Side-chain changes in a minibinder designed against BetI

The target was the HTH-type transcriptional regulator BetI from Caproiciproducens galactitolivorans.

Target sequence: MQVLVQAAIQLLNESETPEEITSRKIASKAGVNVAMINYCFQSKDELLKTAIDQIMQDSAGDIFAASNTNIPPLNRLWNMLWEICELVVKFRRFTKIYIPYLLLQSEIEIPNHILPTIREYYGNKKSEAECRIIAYQLISFLQLIFYRSDSFYRYTGIHLENPSERKVLLETEFKLLFKEGNTDE

Starting minibinder: MSLLEKFKKELAKAKTLEEARKVRRKYAKKAFEEARAKGGTEEIMREAQELLKIFRALTYEAQAEIAQRN

The two are predicted to dock like this:
């Protein structure tokens, strides 16, 4: 039910603590009986997942649509991944709900956004399967370490929310994956 | 007329959630194209990103109104 999803989106954009959003608050905002949530979505949690997915897809889609094709593909890839990381930090309050869905339940689709840029970089030097593995590896790694950011900090000493430290992380990943390429930093 | 004012005018014409989303995506692309045309400095690109936040907020408001009517 679209009125429920739009109400949830508005509440999620206003709240620092999504777990405190109640069924009553959503229904009141939507102007419907609270029973409509279970009727339409099975649970509050499923409604919230739908609304979070919409927020993240809208924001990520703007980043992908804005890609600058006039710069070298590795620089373009760097910019895309950097902006996605900035987006995840901005919406870190959603990560506990959204990242497990992306990693464990959804189809593998997000890597397809960076796949053409990876293909362009390698040309004929890597197969389609190899390029897809690299795209999946990059996206899944970033999703996981943001989801587990406290554990990742304890293990590596890297604070992902700190731009200087995140830069070191991404530089390291690019060296490991694209070690024969030049970087213009 | 500013890019924001053009966006608001076109957004007001949207009658479905998808039409509103398409208007936002069109103007997001325009905002980055204009920022790059102005030199694409870090500050100019940041301003474009802030403008996109405004576009998203306005689009969600329009979509909520559309959902209430439908």
């Amino acid at each position: 039910m679209q009125v429920l999803v739009q109400a949830a989106i508005q509440l999620l954009n206003e709240s620092e603590t999504p777990e405190e959003i109640t069924s009553r608050k959503i229904a009141s905002k939507a102007g419907v009986n609270v029973a409509m949530i279970n009727y339409c979505f099975q649970s509050k949690d499923e409604l919230l997942k739908t609304a979070i997915d919409q927020i993240m897809q809208d924001s990520a889609g703007d980043i992908f649509a804005a890609s600058n094709t006039n710069i070298p593909p590795l620089n373009r890839l760097w910019n895309m991944l950097w902006e996605i990381c900035e987006l995840v930090v901005k919406f870190r309050r959603f990560t506990k709900i959204y990242i497990p869905y992306l990693l464990l339940q959804s189809e593998i689709e997000i890597p397809n956004h960076i796949l053409p840029t990876i293909r362009e970089y390698y040309g004929n030097k890597k197969s389609e399967a190899e390029c897809r593995i690299i795209a999946y590896q990059l996206i899944s790694f970033l999703q996981l370490i943001f989801y587990r950011s406290d554990s990742f900090y304890r293990y590596t000493g890297i604070h992902l929310e700190n731009p200087s430290e995140r830069k070191v992380l991404l530089e390291t990943e690019f060296k490991l994956l694209f070690k024969e390429g030049n970087t213009d930093e | 007329m500013s890019l924001l004012e053009k966006f608001k005018k076109e957004l007001a014409k949207a009658k479905t959630l998808e039409e509103a989303r398409k208007v936002r995506r069109k103007y997001a692309k325009k905002a980055f194209e204009e920022a790059r045309a102005k030199g694409g400095t870090e500050e100019i690109m940041r301003e474009a990103q802030e403008l996109l936040k405004i576009f998203r907020a306005l689009t969600y408001e329009a979509q909520a109104e559309i959902a209430q009517r439908n």

All structures and outcomes described here came from computation, and none from measurement.

The first variant combined R24M and Q63R. Binder R24 had formed salt bridges with target D58 and D62, while Q63 only grazed target Q6. The variant's predicted binding fell far below that of the starting design, which remained the working design. No reliable pose emerged. Lost charge pairing was a plausible cause, although Q63R may have contributed.

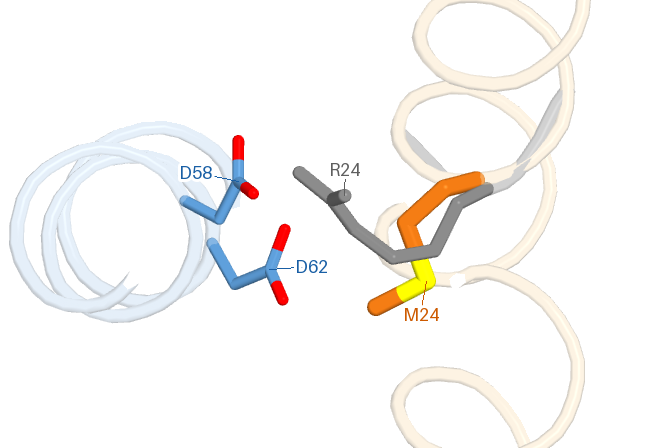
R24M laid onto the earlier pose, with the old side chain in gray, the new one in orange and target D58 and D62 in blue. Only one of the repeated predictions is pictured each time, with dashes for its possible hydrogen bonds; the text follows the consensus of the predictions, so the two can differ.

R24Y replaced the same salt-bridging arginine on its own. This pushed predicted binding sharply downward, and the binder could not be placed with confidence. Tyrosine can donate a hydrogen bond, but it lacks the positive charge that probably suited the target's aspartates.

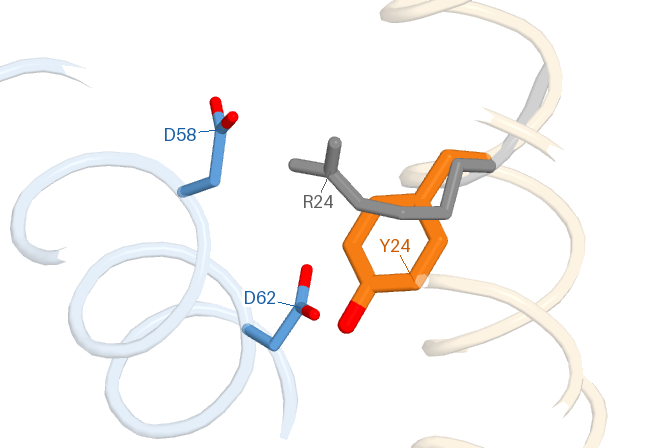
R24Y laid onto the earlier pose, with target D58 and D62.

R21N and A67N came together. Binder R21 had paired with target D58, and A67 had rested against target Q2, V3 and Q6. In the prediction, this variant looked like a much worse binder than the working design. Its pose was uncertain, and either the lost charge or a larger polar group in the alanine's place could have been responsible.

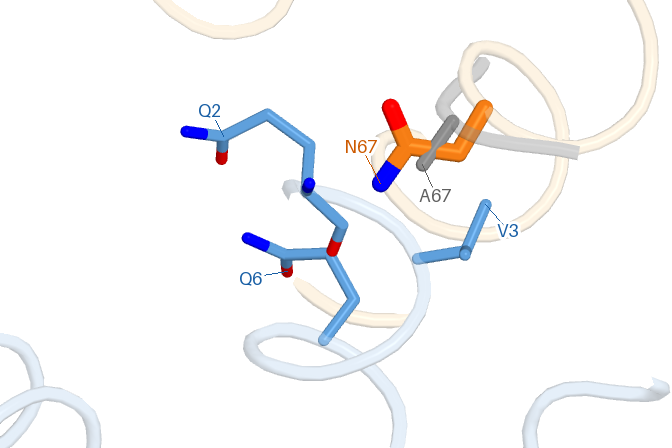
A67N laid onto the earlier pose, with target Q2, V3 and Q6.

The next variant joined K53R, at a binder position with no consistent target contact, to A67G, at the alanine lying against target Q2, V3 and Q6. The pair was notable for impairing predicted binding, and it gave no dependable pose. Glycine removes a packing methyl group and tends to loosen helices, but its effect was not separated from that of K53R.

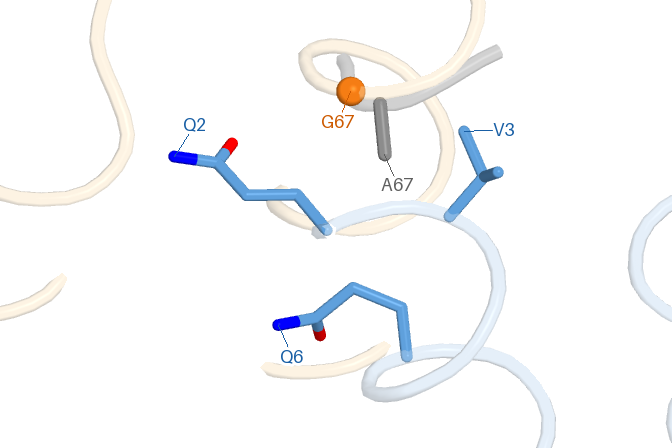
A67G, with target Q2, V3 and Q6.

R24E reversed the charge facing target D58 and D62. Its modelled binding underperformed the working design by a wide margin. No convincing complex formed, as might be expected when repulsion between carboxylates replaces salt bridges.

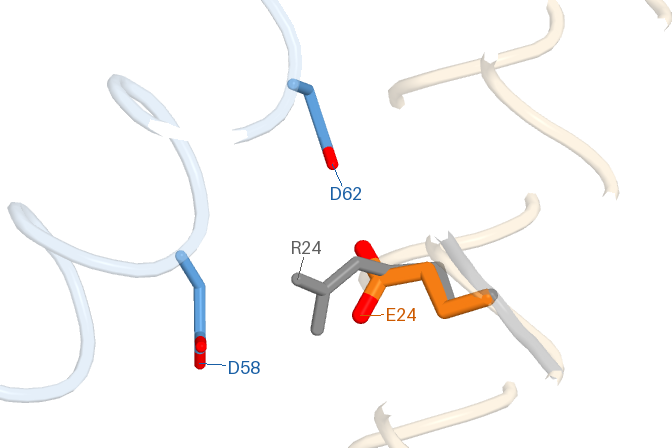
R24E laid onto the earlier pose, with target D58 and D62.

R36F was paired with L52I. Binder R36 had only brushed target loop residues A66, S67 and N68, and L52 had packed against target D62. Together the changes drove predicted binding strongly upward, and the variant became the working design. The pose shifted, leaving F36 against target P72 and I52 scarcely touching D62. Binder R24 now also packed against D62, and binder K29 met target A66 and hydrogen-bonded to the backbone of S67, while binder F32 left A66. An aromatic ring may have suited the loop's nonpolar surface better than arginine, although neither change was tested alone.

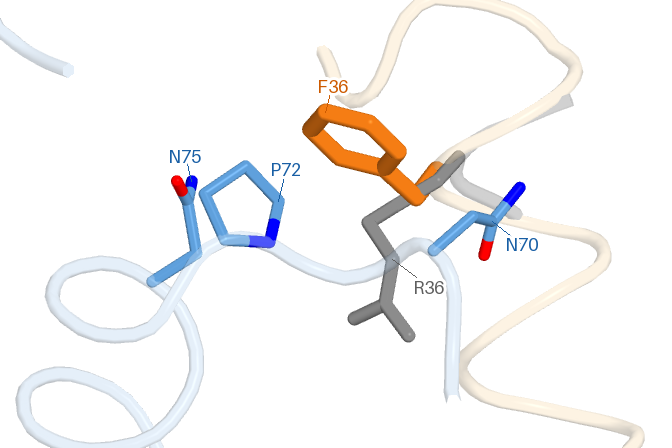
R36F with the old binder laid onto the new pose, and target N70, P72 and N75.

R21Y altered a binder arginine that now made only glancing contact with target Q54 and D58. The variant looked like a far poorer binder in the model and had no reliable pose. Such light contacts did not explain the loss, though the arginine's charge may still have helped near the acidic surface.

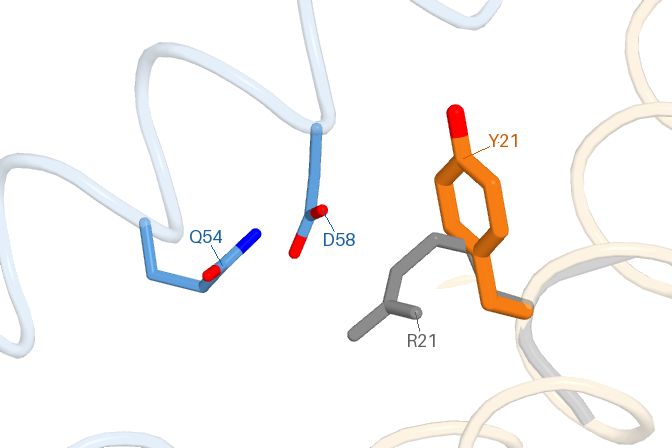
R21Y laid onto the earlier pose, with target Q54 and D58.

F32R replaced a binder ring that lay against target I71, R76 and N79. The change severely impaired predicted binding and left the placement unresolved. It probably sacrificed nonpolar packing while bringing a positive charge close to target R76.

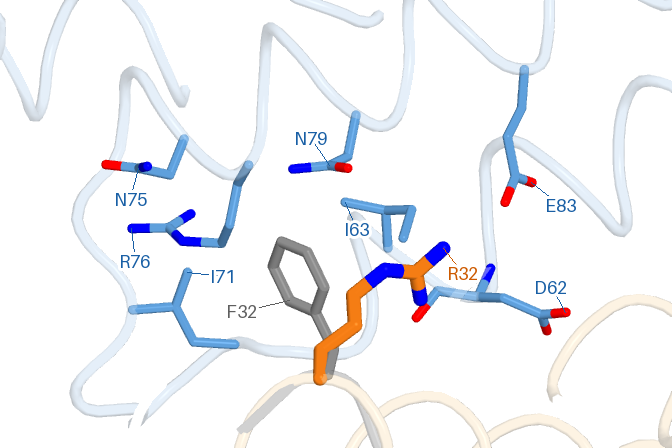
F32R laid onto the earlier pose, with target residues including I71, R76 and N79.

I52Y enlarged the binder side chain that had scarcely reached target D62. Its predicted binding outperformed the working design, which it replaced. Y52 hydrogen-bonded to D62 and packed against both D62 and target I63, apparently offering reach and a polar tip that isoleucine lacked. Binder F32 moved from target I71 to I63, binder R56 gained a hydrogen bond to target N13, and binder Y60 gained packing against target I55. Hydrogen bonds from binder K29 to the target S67 backbone and from binder Q49 to target N79 were lost.

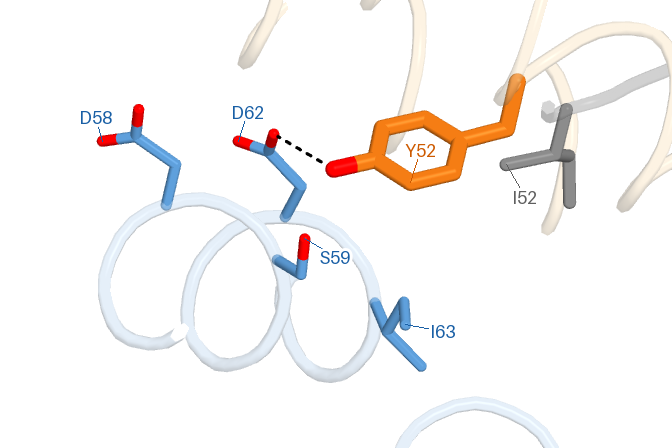
I52Y, with target D58, S59, D62 and I63.

L17V and R56L were introduced together. Binder L17 had packed against target Q2 and Q6, and R56 had hydrogen-bonded to target N13 and S59. The pair moved predicted binding downward. V17 kept the leucine's partners, whereas L56 merely skimmed target N13 and D62. The missing hydrogen bonds were therefore the likelier cause, though this was not isolated.

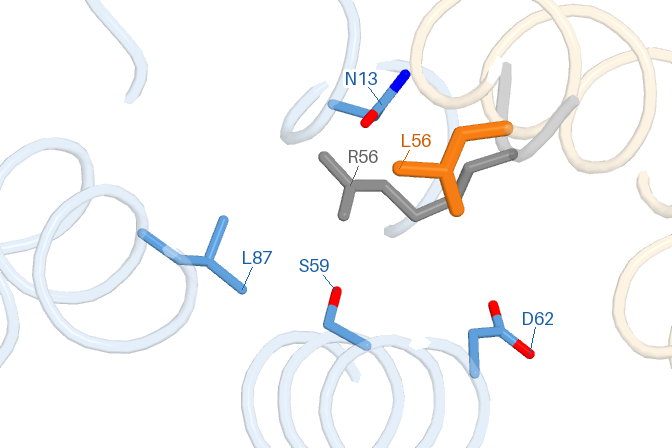
R56L, with target N13, S59, D62 and L87.

R24S shortened the binder residue that both packed against and formed salt bridges with target D58 and D62. The variant was predicted to be a much weaker binder, with no trustworthy pose. Serine presumably had neither the length nor the charge to engage the aspartates.

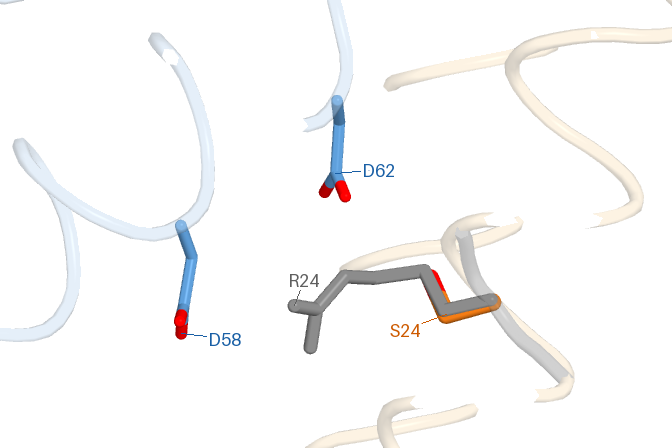
R24S laid onto the earlier pose, with target D58 and D62.

R25I changed the neighboring binder arginine, which lay against target G61 and D62 and formed a salt bridge with the latter. This change impaired computed binding. I25 packed against target D62 and A65, but that contact apparently could not make up for the lost charge pair.

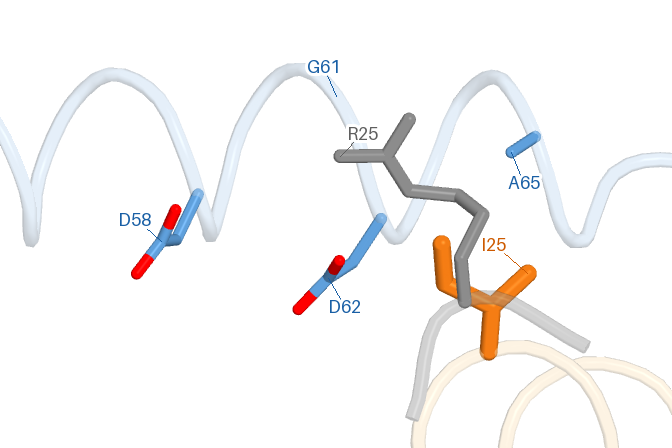
R25I, with target D58, G61, D62 and A65.

Y52F removed the hydroxyl from the binder tyrosine that hydrogen-bonded to target D62 and packed against D62 and I63. Predicted binding fell well short of the working design. F52 retained only a faint contact with I63, and binder R56 lost its hydrogen bond to target N13. The hydroxyl seemed to hold the ring in place. Earlier designs had managed with leucine or isoleucine here, so an unanchored ring may have been a particularly poor fit.

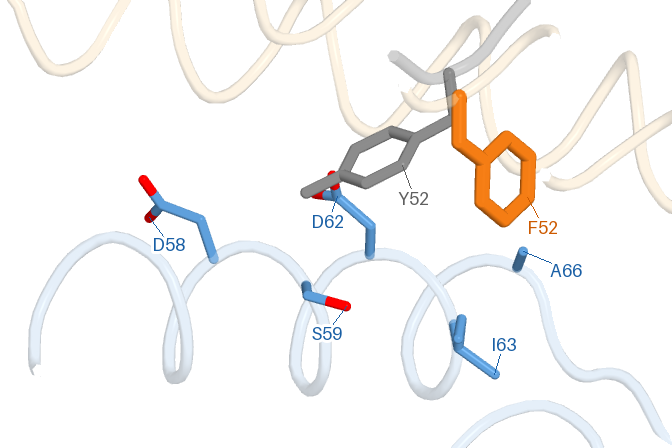
Y52F, with target D58, S59, D62, I63 and A66.

R24I put a branched hydrocarbon in place of the binder arginine paired with target D58 and D62. It sent predicted binding steeply downward, and no pose could be assigned with confidence. As with the other replacements here, the likely deficit was a long, positively charged side chain.

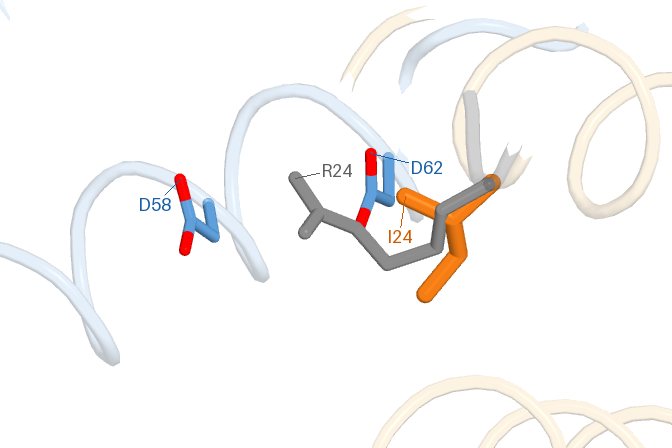
R24I laid onto the earlier pose, with target D58 and D62.

E33H accompanied R56S. Binder E33 had rested against target A66, while R56 had supplied hydrogen bonds to target N13 and S59. The modelled variant looked like a far worse binder, and its position was uncertain. Serine was probably too short to preserve those bonds, but the histidine could also have interfered.

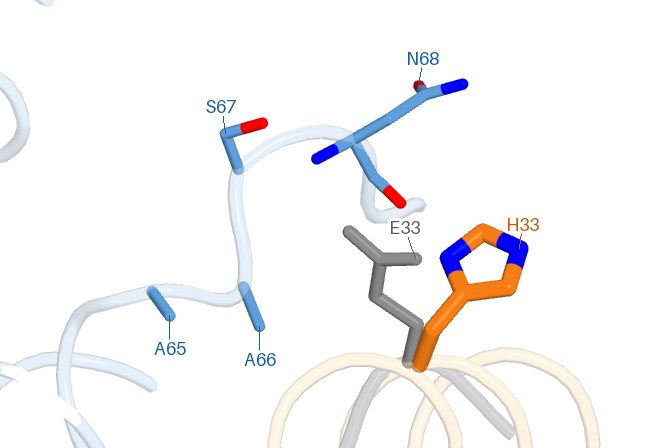
E33H laid onto the earlier pose, with target A65, A66, S67 and N68.

F32D replaced the binder ring now resting on target I63. It greatly weakened predicted binding and yielded no credible pose. Aspartate would offer little to an isoleucine and might be repelled by target D62. Together with F32R, this suggested that the position favored nonpolar bulk over either charge.

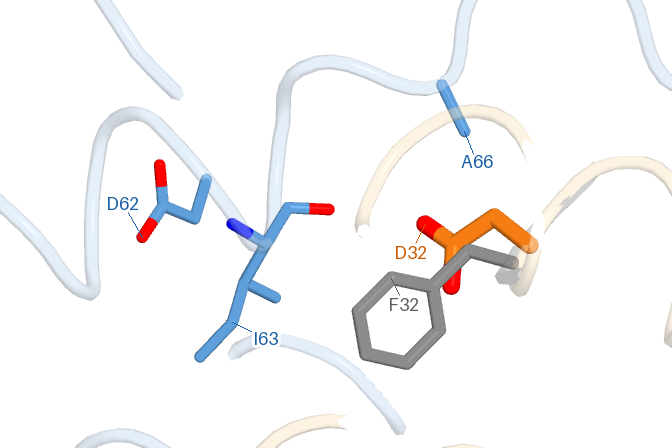
F32D laid onto the earlier pose, with target D62, I63 and A66.

Y60Q was combined with A64V. Binder Y60 had packed against target I9, N13, I55 and D58 and hydrogen-bonded to D58, while A64 had sat against target Q6. The variant's predicted binding lagged far behind the working design, and the complex was poorly defined. Loss of the broad aromatic contact, crowding by valine, or both could have accounted for this.

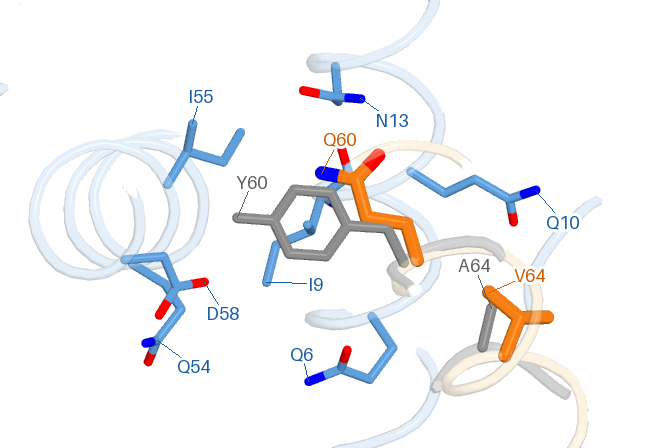
Y60Q and A64V laid onto the earlier pose, with target residues including Q6, I9, N13, I55 and D58.

The best design overall carried R36F and L52Y, the latter reached by way of isoleucine. It had a confidently modelled interface and was predicted to bind far better than the starting design.

Final minibinder: MSLLEKFKKELAKAKTLEEARKVRRKYAKKAFEEAFAKGGTEEIMREAQELYKIFRALTYEAQAEIAQRN

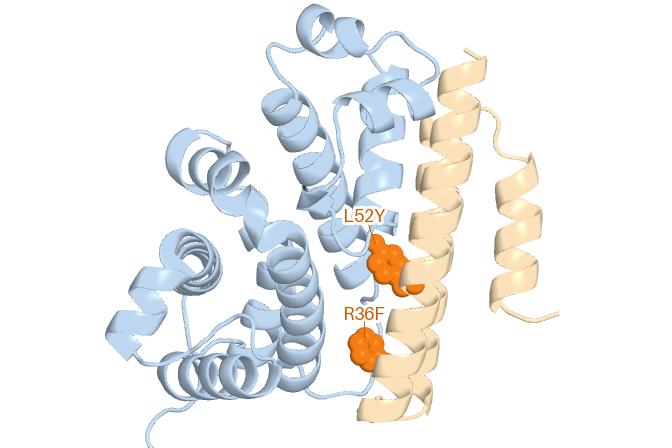
The final complex, with the target in pale blue, the binder in pale orange and side chains that differ from the start as orange spheres.

The predictions favored a binder that met target D58 and D62 with positive charge and hydrogen-bond donors: arginine at binder positions 24 and 25, and tyrosine at 52 and 60. Beside this acidic patch they favored nonpolar rings, with binder F32 on target I63 and binder F36 ending against target A66, T69, I71, R76 and M80. Binder R56, reaching target N13 and S59, and the small A64 and A67, near target Q6, also appeared worth keeping, although the evidence for these, as for F36 and Y60, came from paired changes. The predictions argued against neutral or acidic residues at binder position 24, replacing binder R21 or R25, placing a charge at 32, and removing the hydroxyl from Y52.